# Substitutions in a Minibinder Against Gluconokinase

The target is gluconokinase from Burkholderiales.

Target sequence: MIVVVMGVSGSGKSTVGQRLADRLGCGFSDADSFHSPANIEKMRRGEALNDNDRAPWLAAIREAIVARRLAGRHHVFACSALRSRYRDVLGEHDGDVVFVYLKGAPEVIGERLASRSGHFFDPALLQSQFDTLEEPRDALIIDIRESPDAIVETLLHKLAACPGGAPLMSAGAARVQ

Starting binder sequence: SAERAARDALFDAFRDIYEEVLAREESPGDRERAFEKAAFKAFQTMLDFDGDYLERRIDEFWRRAQ

Backbone model:
Amino acid sequence: MIVVVMGVSGSGKSTVGQRLADRLGCGFSDADSFHSPANIEKMRRGEALNDNDRAPWLAAIREAIVARRLAGRHHVFACSALRSRYRDVLGEHDGDVVFVYLKGAPEVIGERLASRSGHFFDPALLQSQFDTLEEPRDALIIDIRESPDAIVETLLHKLAACPGGAPLMSAGAARVQ
Amino acid sequence: SAERAARDALFDAFRDIYEEVLAREESPGDRERAFEKAAFKAFQTMLDFDGDYLERRIDEFWRRAQ
């Protein structure tokens, strides 16, 4: 089973994703590590990526997902995945790919970013992410006001109830004896 | 690997920013804040980088640059 943890910047994708992977006994990847050097250079120049730029990035993530599935491995990815067409490429309709949406109000997320090193984070960028966000219908929806550990406990229970969830519990948590 | 190449390209960009900050800022404390601000500004206007990921890579680069 592949889990994709999605949401806007500041929703806790990497924290939740890493802790979930640790509890499942599987690997964790940040989707942003799959950007090509060309995309990174374009962003460095202050140029927005277009769909032609994103296509190889999404394809590289999809290839990593498929490789883990074919190897019979579980894995957790953190990916903003704000648009439905991005989630389609990543496999939203695949039985082995489960999306987790970390949902929070702009005010809650904005406060979190401000309380960290968030004085460097542009509030207008956060607004742009919310304007871009197409909320998923088929995701496990999680309220981010819970602590990361409480969110992970909730996710472990919800994932165990999904088709194929029993192997996740067997691989990580259930083998104490 | 593609992930390694991406990280190397990001750190090359951070290095250029770091060198510009060193040329401009005299205090070590001011350099860290100036670098973090400049690195965020260079990339955070993009919807395609998560701020959490960017923050972690910035912190990683800074620790290695010491």

Nothing here is measured: all structures and all effects on binding are computed predictions.

## 1. A6H

Q: In helix 1 of the starting design, the first baseline, A6 lightly brushes target S33, H35 and I40. What does A6H do?

A: Predicted affinity is much lower, and the binder can no longer be placed reliably. An imidazole ring is probably too bulky for a position so close to the target.

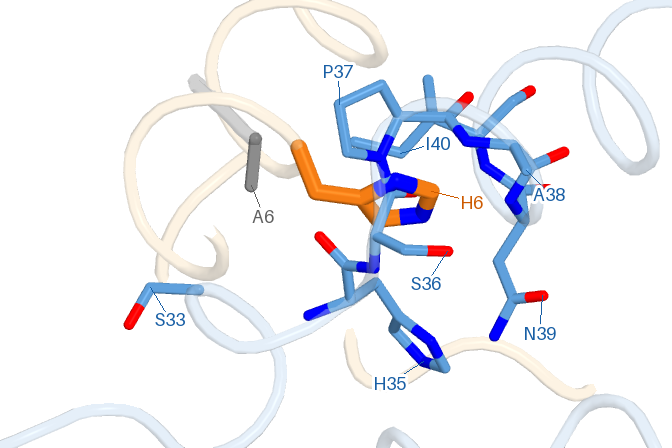
A6H overlaid on the baseline pose near target S33, H35 and I40, with the old side chain gray, the new one orange and target residues blue. These views use one predicted model apiece and draw its polar contacts as dashes; only those that persist from model to model count as bonds in the text.

## 2. A13N

Q: Farther along helix 1, A13 rests against target R44. How does A13N compare?

A: Predicted binding is reduced, with no dependable model of the complex. Polar asparagine may suit the hydrocarbon stem of arginine less well than a compact methyl group does.

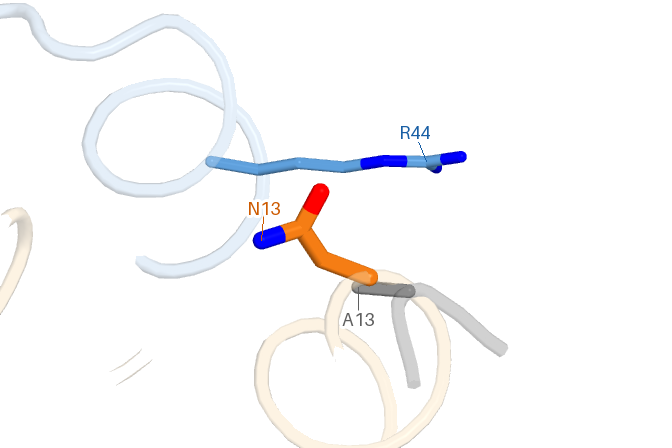
A13N overlaid on the baseline pose beside target R44.

## 3. E3K

Q: E3, early in helix 1, hydrogen-bonds to target S33 and lies against S33 and F34. What follows from E3K?

A: The modelled interface deteriorates sharply, leaving the binder's position uncertain. Lysine reverses the charge and cannot accept a hydrogen bond, which likely costs the link to target S33.

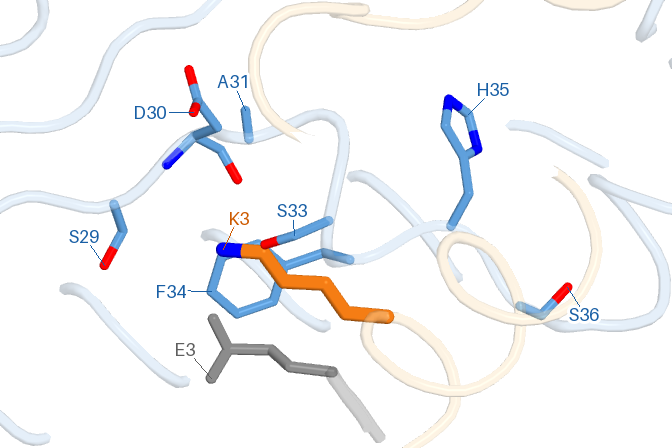
E3K superimposed on the baseline pose near target S33 and F34.

## 4. D52R

Q: D52, in helix 3, forms a salt bridge with target R116. What is the effect of D52R?

A: Predicted binding is greatly reduced, and no trustworthy arrangement emerges. The likely cause is that an attractive charge pair becomes a repulsive one.

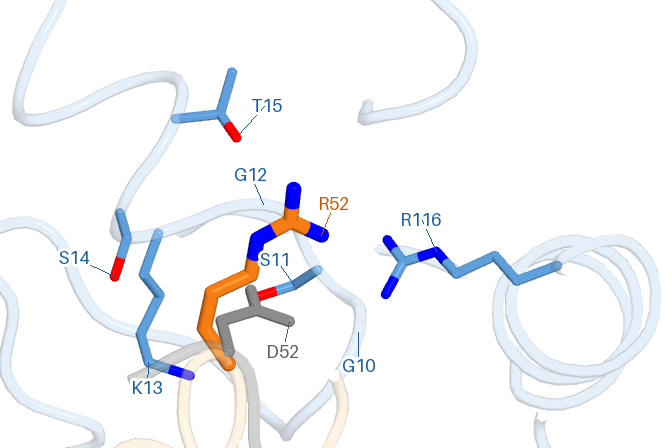
D52R with target K13, S14 and R116.

## 5. L10M

Q: L10, in helix 1, makes a hydrophobic contact with target I40. How does L10M fare?

A: It is far inferior by the score, and its docking is unresolved. Although both residues are nonpolar, branched leucine may fit here more snugly than flexible methionine.

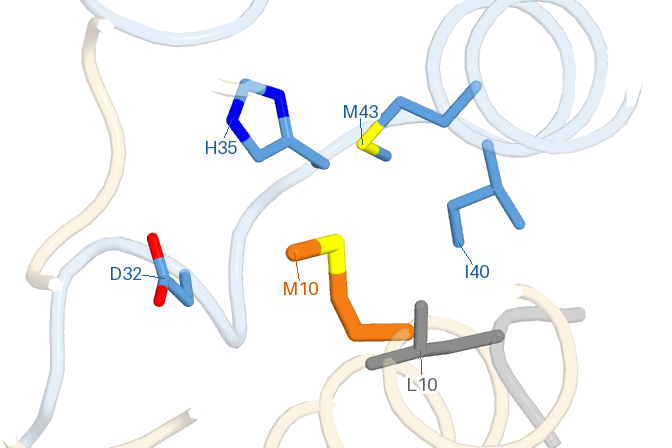
L10M near target H35, I40 and M43.

## 6. A5T

Q: A5, in helix 1, only grazes target P37. What happens with A5T?

A: Predicted affinity is far lower, with no reliable placement. So faint a contact does not explain the loss, though beta-branched threonine may weaken the helix. The starting design remains the baseline.

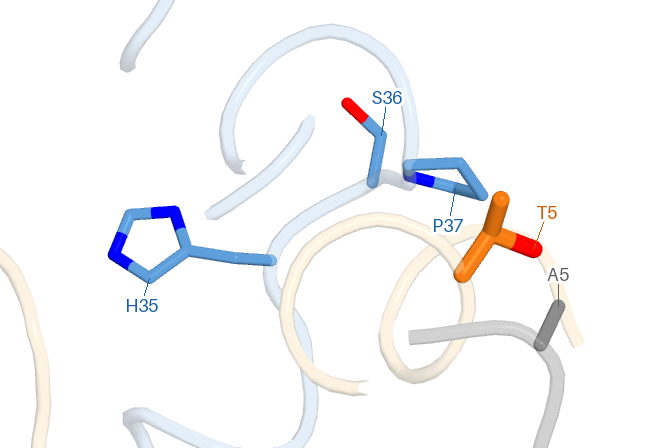
A5T overlaid on the baseline pose near target H35, S36 and P37.

## 7. Q44Y and G51V

Q: Q44, in helix 2, hydrogen-bonds to the target backbone at F120 and D122 and touches F121, D122 and L125. Binder G51, in helix 3, makes a backbone hydrogen bond to target S9. What do Q44Y and G51V do together?

A: Predicted binding is improved, and this variant becomes the baseline. Y44 keeps only the contact with target L125, while V51 retains the backbone bond and reaches target L113. Elsewhere, binder L47 and D50 lose packing against target S128 and K13, respectively. Added nonpolar burial may outweigh the losses, but neither substitution can be credited alone.

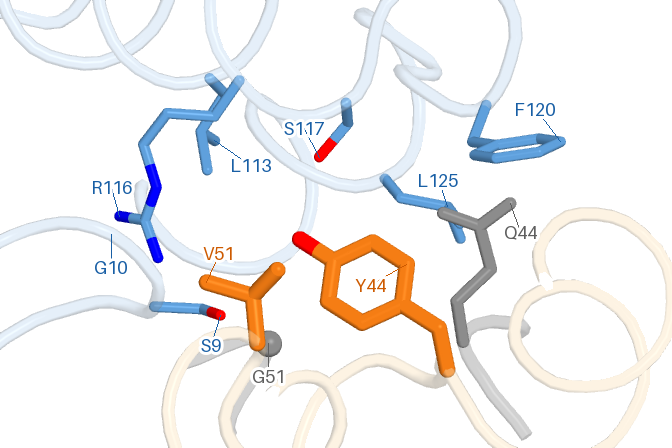
Q44Y and G51V with target S9, L113, F120 and L125.

## 8. D16E

Q: D16, in helix 1, pairs with target R44 in the starting design but has no consistent partner in the baseline. What does D16E change?

A: Predicted binding is essentially unchanged, so D16 stays. E16 forms a salt bridge with target R44, but exposure to water and the cost of ordering a longer side chain may cancel the benefit.

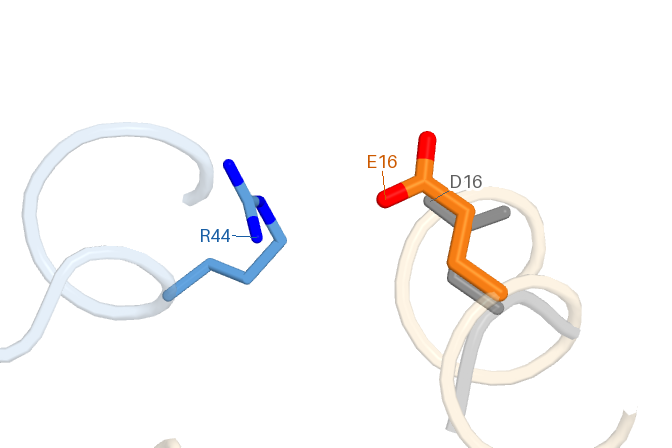
D16E beside target R44.

## 9. D50G

Q: D50, in the loop between helices 2 and 3, forms a salt bridge with target K13 and a backbone hydrogen bond to target D32. How does D50G compare?

A: The variant is far inferior by the score and cannot be positioned with confidence. Glycine removes the carboxylate and probably loosens the loop as well.

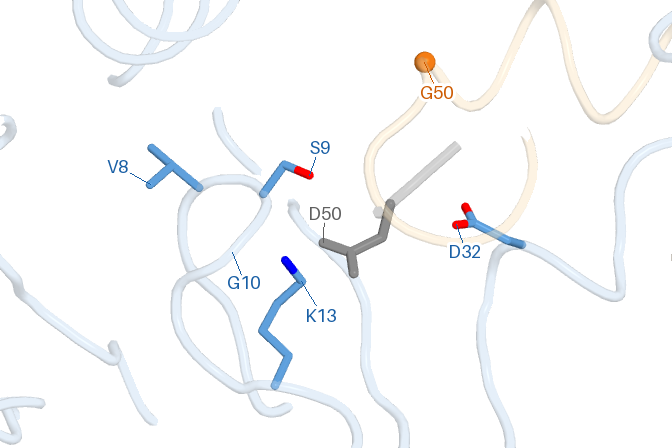
D50G superimposed on the baseline pose near target S9, K13 and D32.

## 10. E36S and F40M

Q: In helix 2, E36 skims target F120 and F40 presses against it. What comes of E36S with F40M?

A: Predicted affinity is much lower, and the bound geometry is uncertain. Loss of contact between aromatic rings is a plausible cause, although serine could also destabilize the helix.

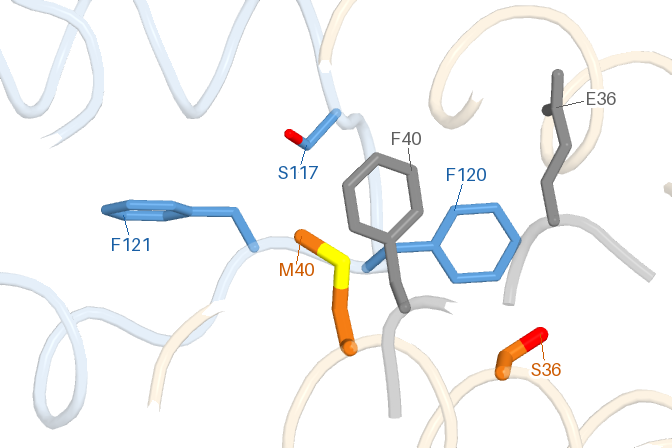
E36S and F40M near target S117, F120 and F121.

## 11. A6S

Q: Binder A6 still sits just within reach of target S33, H35 and I40. What does A6S do?

A: The modelled interface improves, and A6S joins the baseline. S6 hydrogen-bonds to the target backbone at S33 and H35. A small hydroxyl apparently reaches these polar groups in a space too tight for histidine.

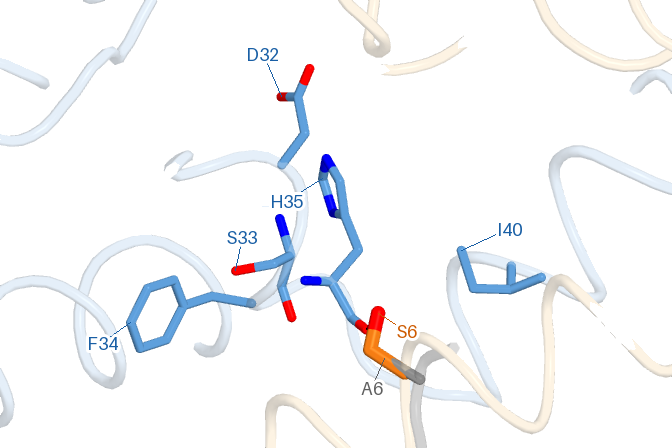
A6S with target S33, H35 and I40.

## 12. M46R

Q: M46, in the binder's loop, makes no lasting contact with the target in the baseline. How does M46R fare?

A: Predicted affinity is about the same, and the substitution is not kept. R46 touches target A48 but finds no salt bridge, so its charge seems to add little.

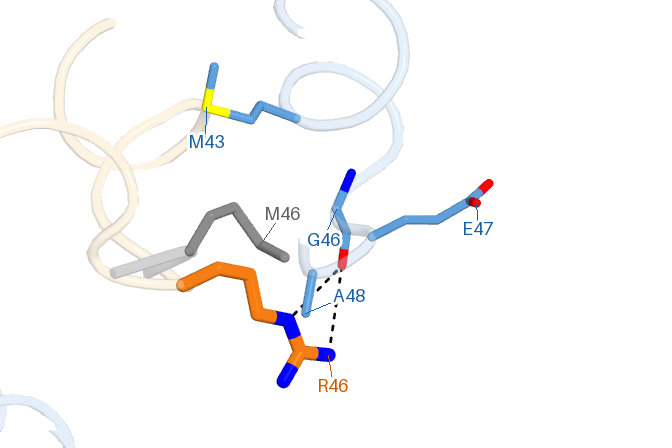
M46R near target G46, E47 and A48.

## 13. A42L and Y53H

Q: A42, in helix 2, has marginal contact with target M43. Binder Y53, in helix 3, lies across target D30, D32 and S33. What results from A42L with Y53H?

A: Predicted binding is strongly reduced. L42 meets target R44, while binder F43 loses its contact with that arginine. H53 hydrogen-bonds to target D30 and touches D30 and D32, but no longer S33. Leucine may displace a useful contact, or the smaller ring may cover too little surface; the effects cannot be separated.

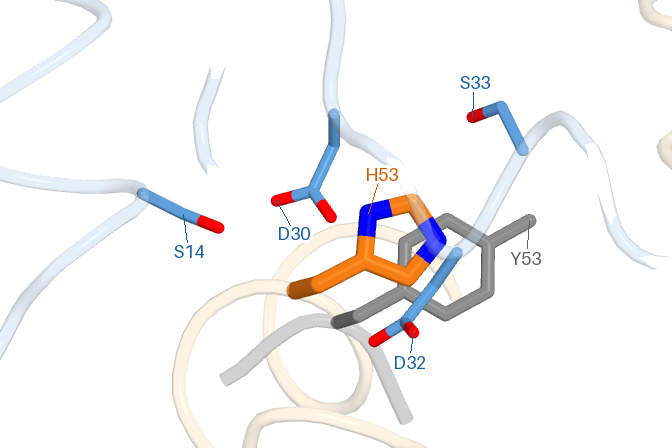
Y53H with target D30, D32 and S33.

## 14. F40E, F49D and D50N

Q: Binder F40 contacts target F120, and loop residue F49 nestles among target D32, H35, I40 and M43. Binder D50 bonds with target K13 and D32. What happens with F40E, F49D and D50N?

A: The modelled interface deteriorates severely, and no clear binding mode remains. Any of the substitutions could contribute: acids replace aromatic rings, D49 may repel target D32, and N50 lacks the charge to pair with target K13.

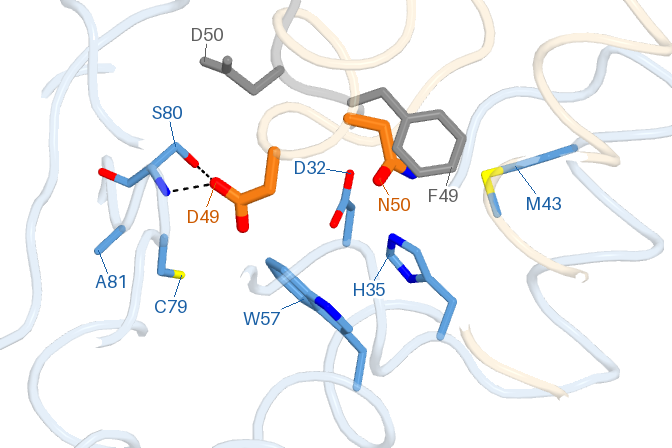
F49D and D50N near target D32, H35 and M43.

## 15. T45Q, M46F and F49M

Q: In the binder's loop, T45 and M46 lack stable target contacts, while F49 touches target D32, H35, I40 and M43. What do T45Q, M46F and F49M do together?

A: Predicted affinity is higher, and all three enter the baseline. Q45 brushes target G46 and L125, F46 lies along target G46, E47 and A48, and M49 keeps contact with target D32 and M43. Binder Y44, D50 and V51 also gain packing against target S9. The loop may seat better as a whole, though no single substitution is shown to be responsible.

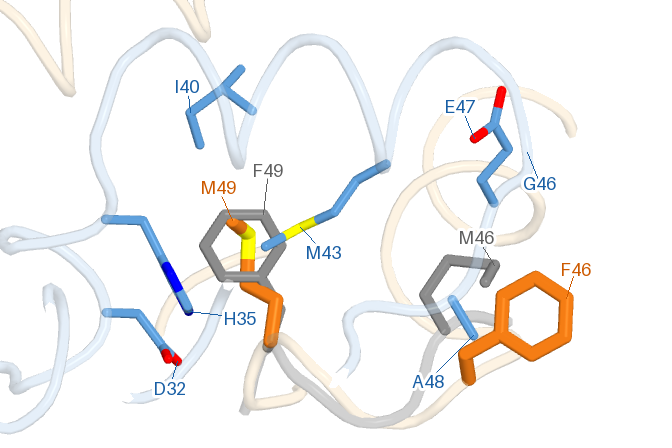
M46F and F49M with target D32, M43, G46, E47 and A48.

## 16. E36K

Q: Binder E36 now leans on target F120. What is the effect of E36K?

A: The variant is roughly level by the score, so E36 is retained. K36 has no persistent target contact. Binder L47 gains contact with target S9, while binder Y44 and D50 lose packing there and Y44 loses its hydrogen bond to it. This tolerance hints that F40M matters more than E36S in variant 10, without proving it.

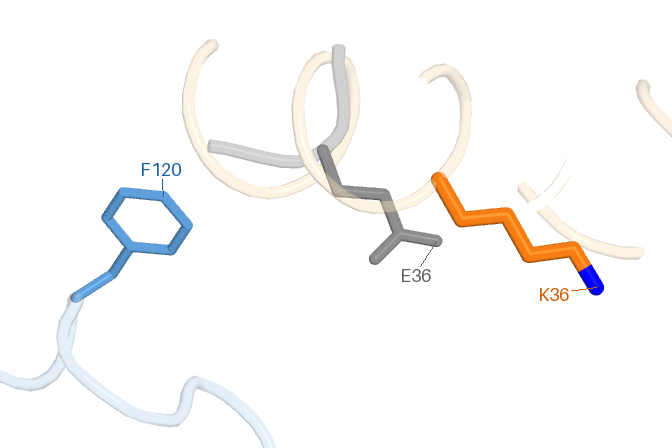
E36K beside target F120.

## 17. A9I, A13L and F40W

Q: In helix 1, A9 touches target P37 and I40, and A13 touches target R44. In helix 2, F40 meets target F120. How do A9I, A13L and F40W fare together?

A: Predicted binding is greatly reduced. All three keep their partners, L13 adds target I40, and binder S6 gains packing with target S33. However, binder E36 loses target F120, and Y44 loses its hydrogen bond and packing with target S9. The extra bulk may shift the binder's seating, but the contacts do not fully explain so large a drop.

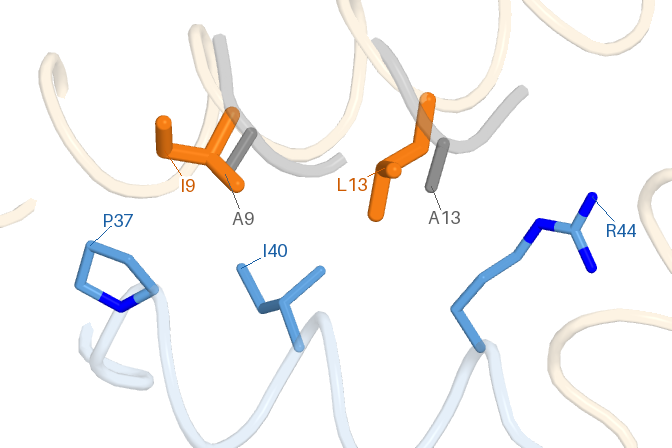
A9I and A13L with target P37, I40 and R44.

## 18. L47E

Q: L47, in the binder's loop, sits against target L125 and Q129. What does L47E do?

A: Predicted binding is about unchanged, and L47 stays. The glutamate forms a salt bridge with target R54, hydrogen-bonds to T132 and still touches Q129, but leaves L125. Binder F40 gains target H119, while packing is lost between binder E36 and target F120, and between binder Y44 and D50 and target S9. The new polar bonds may merely offset the lost packing.

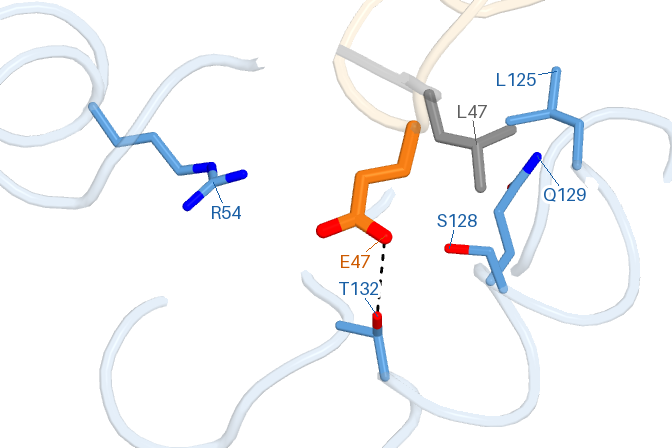
L47E with target R54, L125, Q129 and T132.

## The final design and what the target favors

The best design is variant 15, which carries A6S, Q44Y, T45Q, M46F, F49M and G51V. Its predicted affinity is far higher than that of the starting design, and its interface is modelled with confidence.

Final binder sequence: SAERASRDALFDAFRDIYEEVLAREESPGDRERAFEKAAFKAFYQFLDMDVDYLERRIDEFWRRAQ

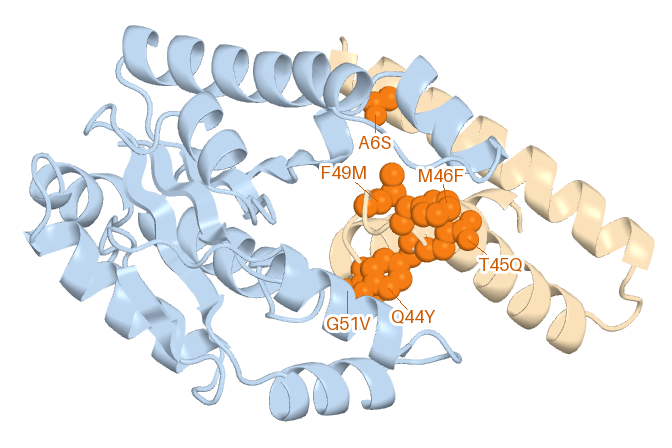
The whole final complex, with the target pale blue, the binder pale orange and the side chains that differ from the start as orange spheres.

On binder helix 1, the predictions favor a close fit: glutamate at 3 for target S33, serine at 6 for the neighboring target backbone, leucine at 10 for target I40, and alanine at 5 and 13. Alanine at 9 also looks prudent, though it is changed only in combination.

On helix 2 and the loop, they favor aromatic and nonpolar side chains: F40 against target F120, F43 against target I40, M43 and R44, Y44 against target S9 and L125, F46 along target G46 to A48, and M49 against target M43. Just beyond, V51 meets target S9 and L113. Support for these comes from grouped substitutions or, for F43, from modelled contacts alone.

Near the start of helix 3, they favor acids, with D50 facing target K13 and D52 facing target R116. Binder D48, E55 and R56 add modelled salt bridges to target R54, R116 and D30, respectively, but are never varied.

The predictions argue against bulk at position 6, charge reversal at 3 or 52, and glycine at 50. Every variant replacing F40 or Y53 is also much inferior by the score, although each carries other substitutions. Extra salt bridges from positions 16 and 47 bring no clear predicted gain, so a new contact is best weighed against what the rest of the interface gives up.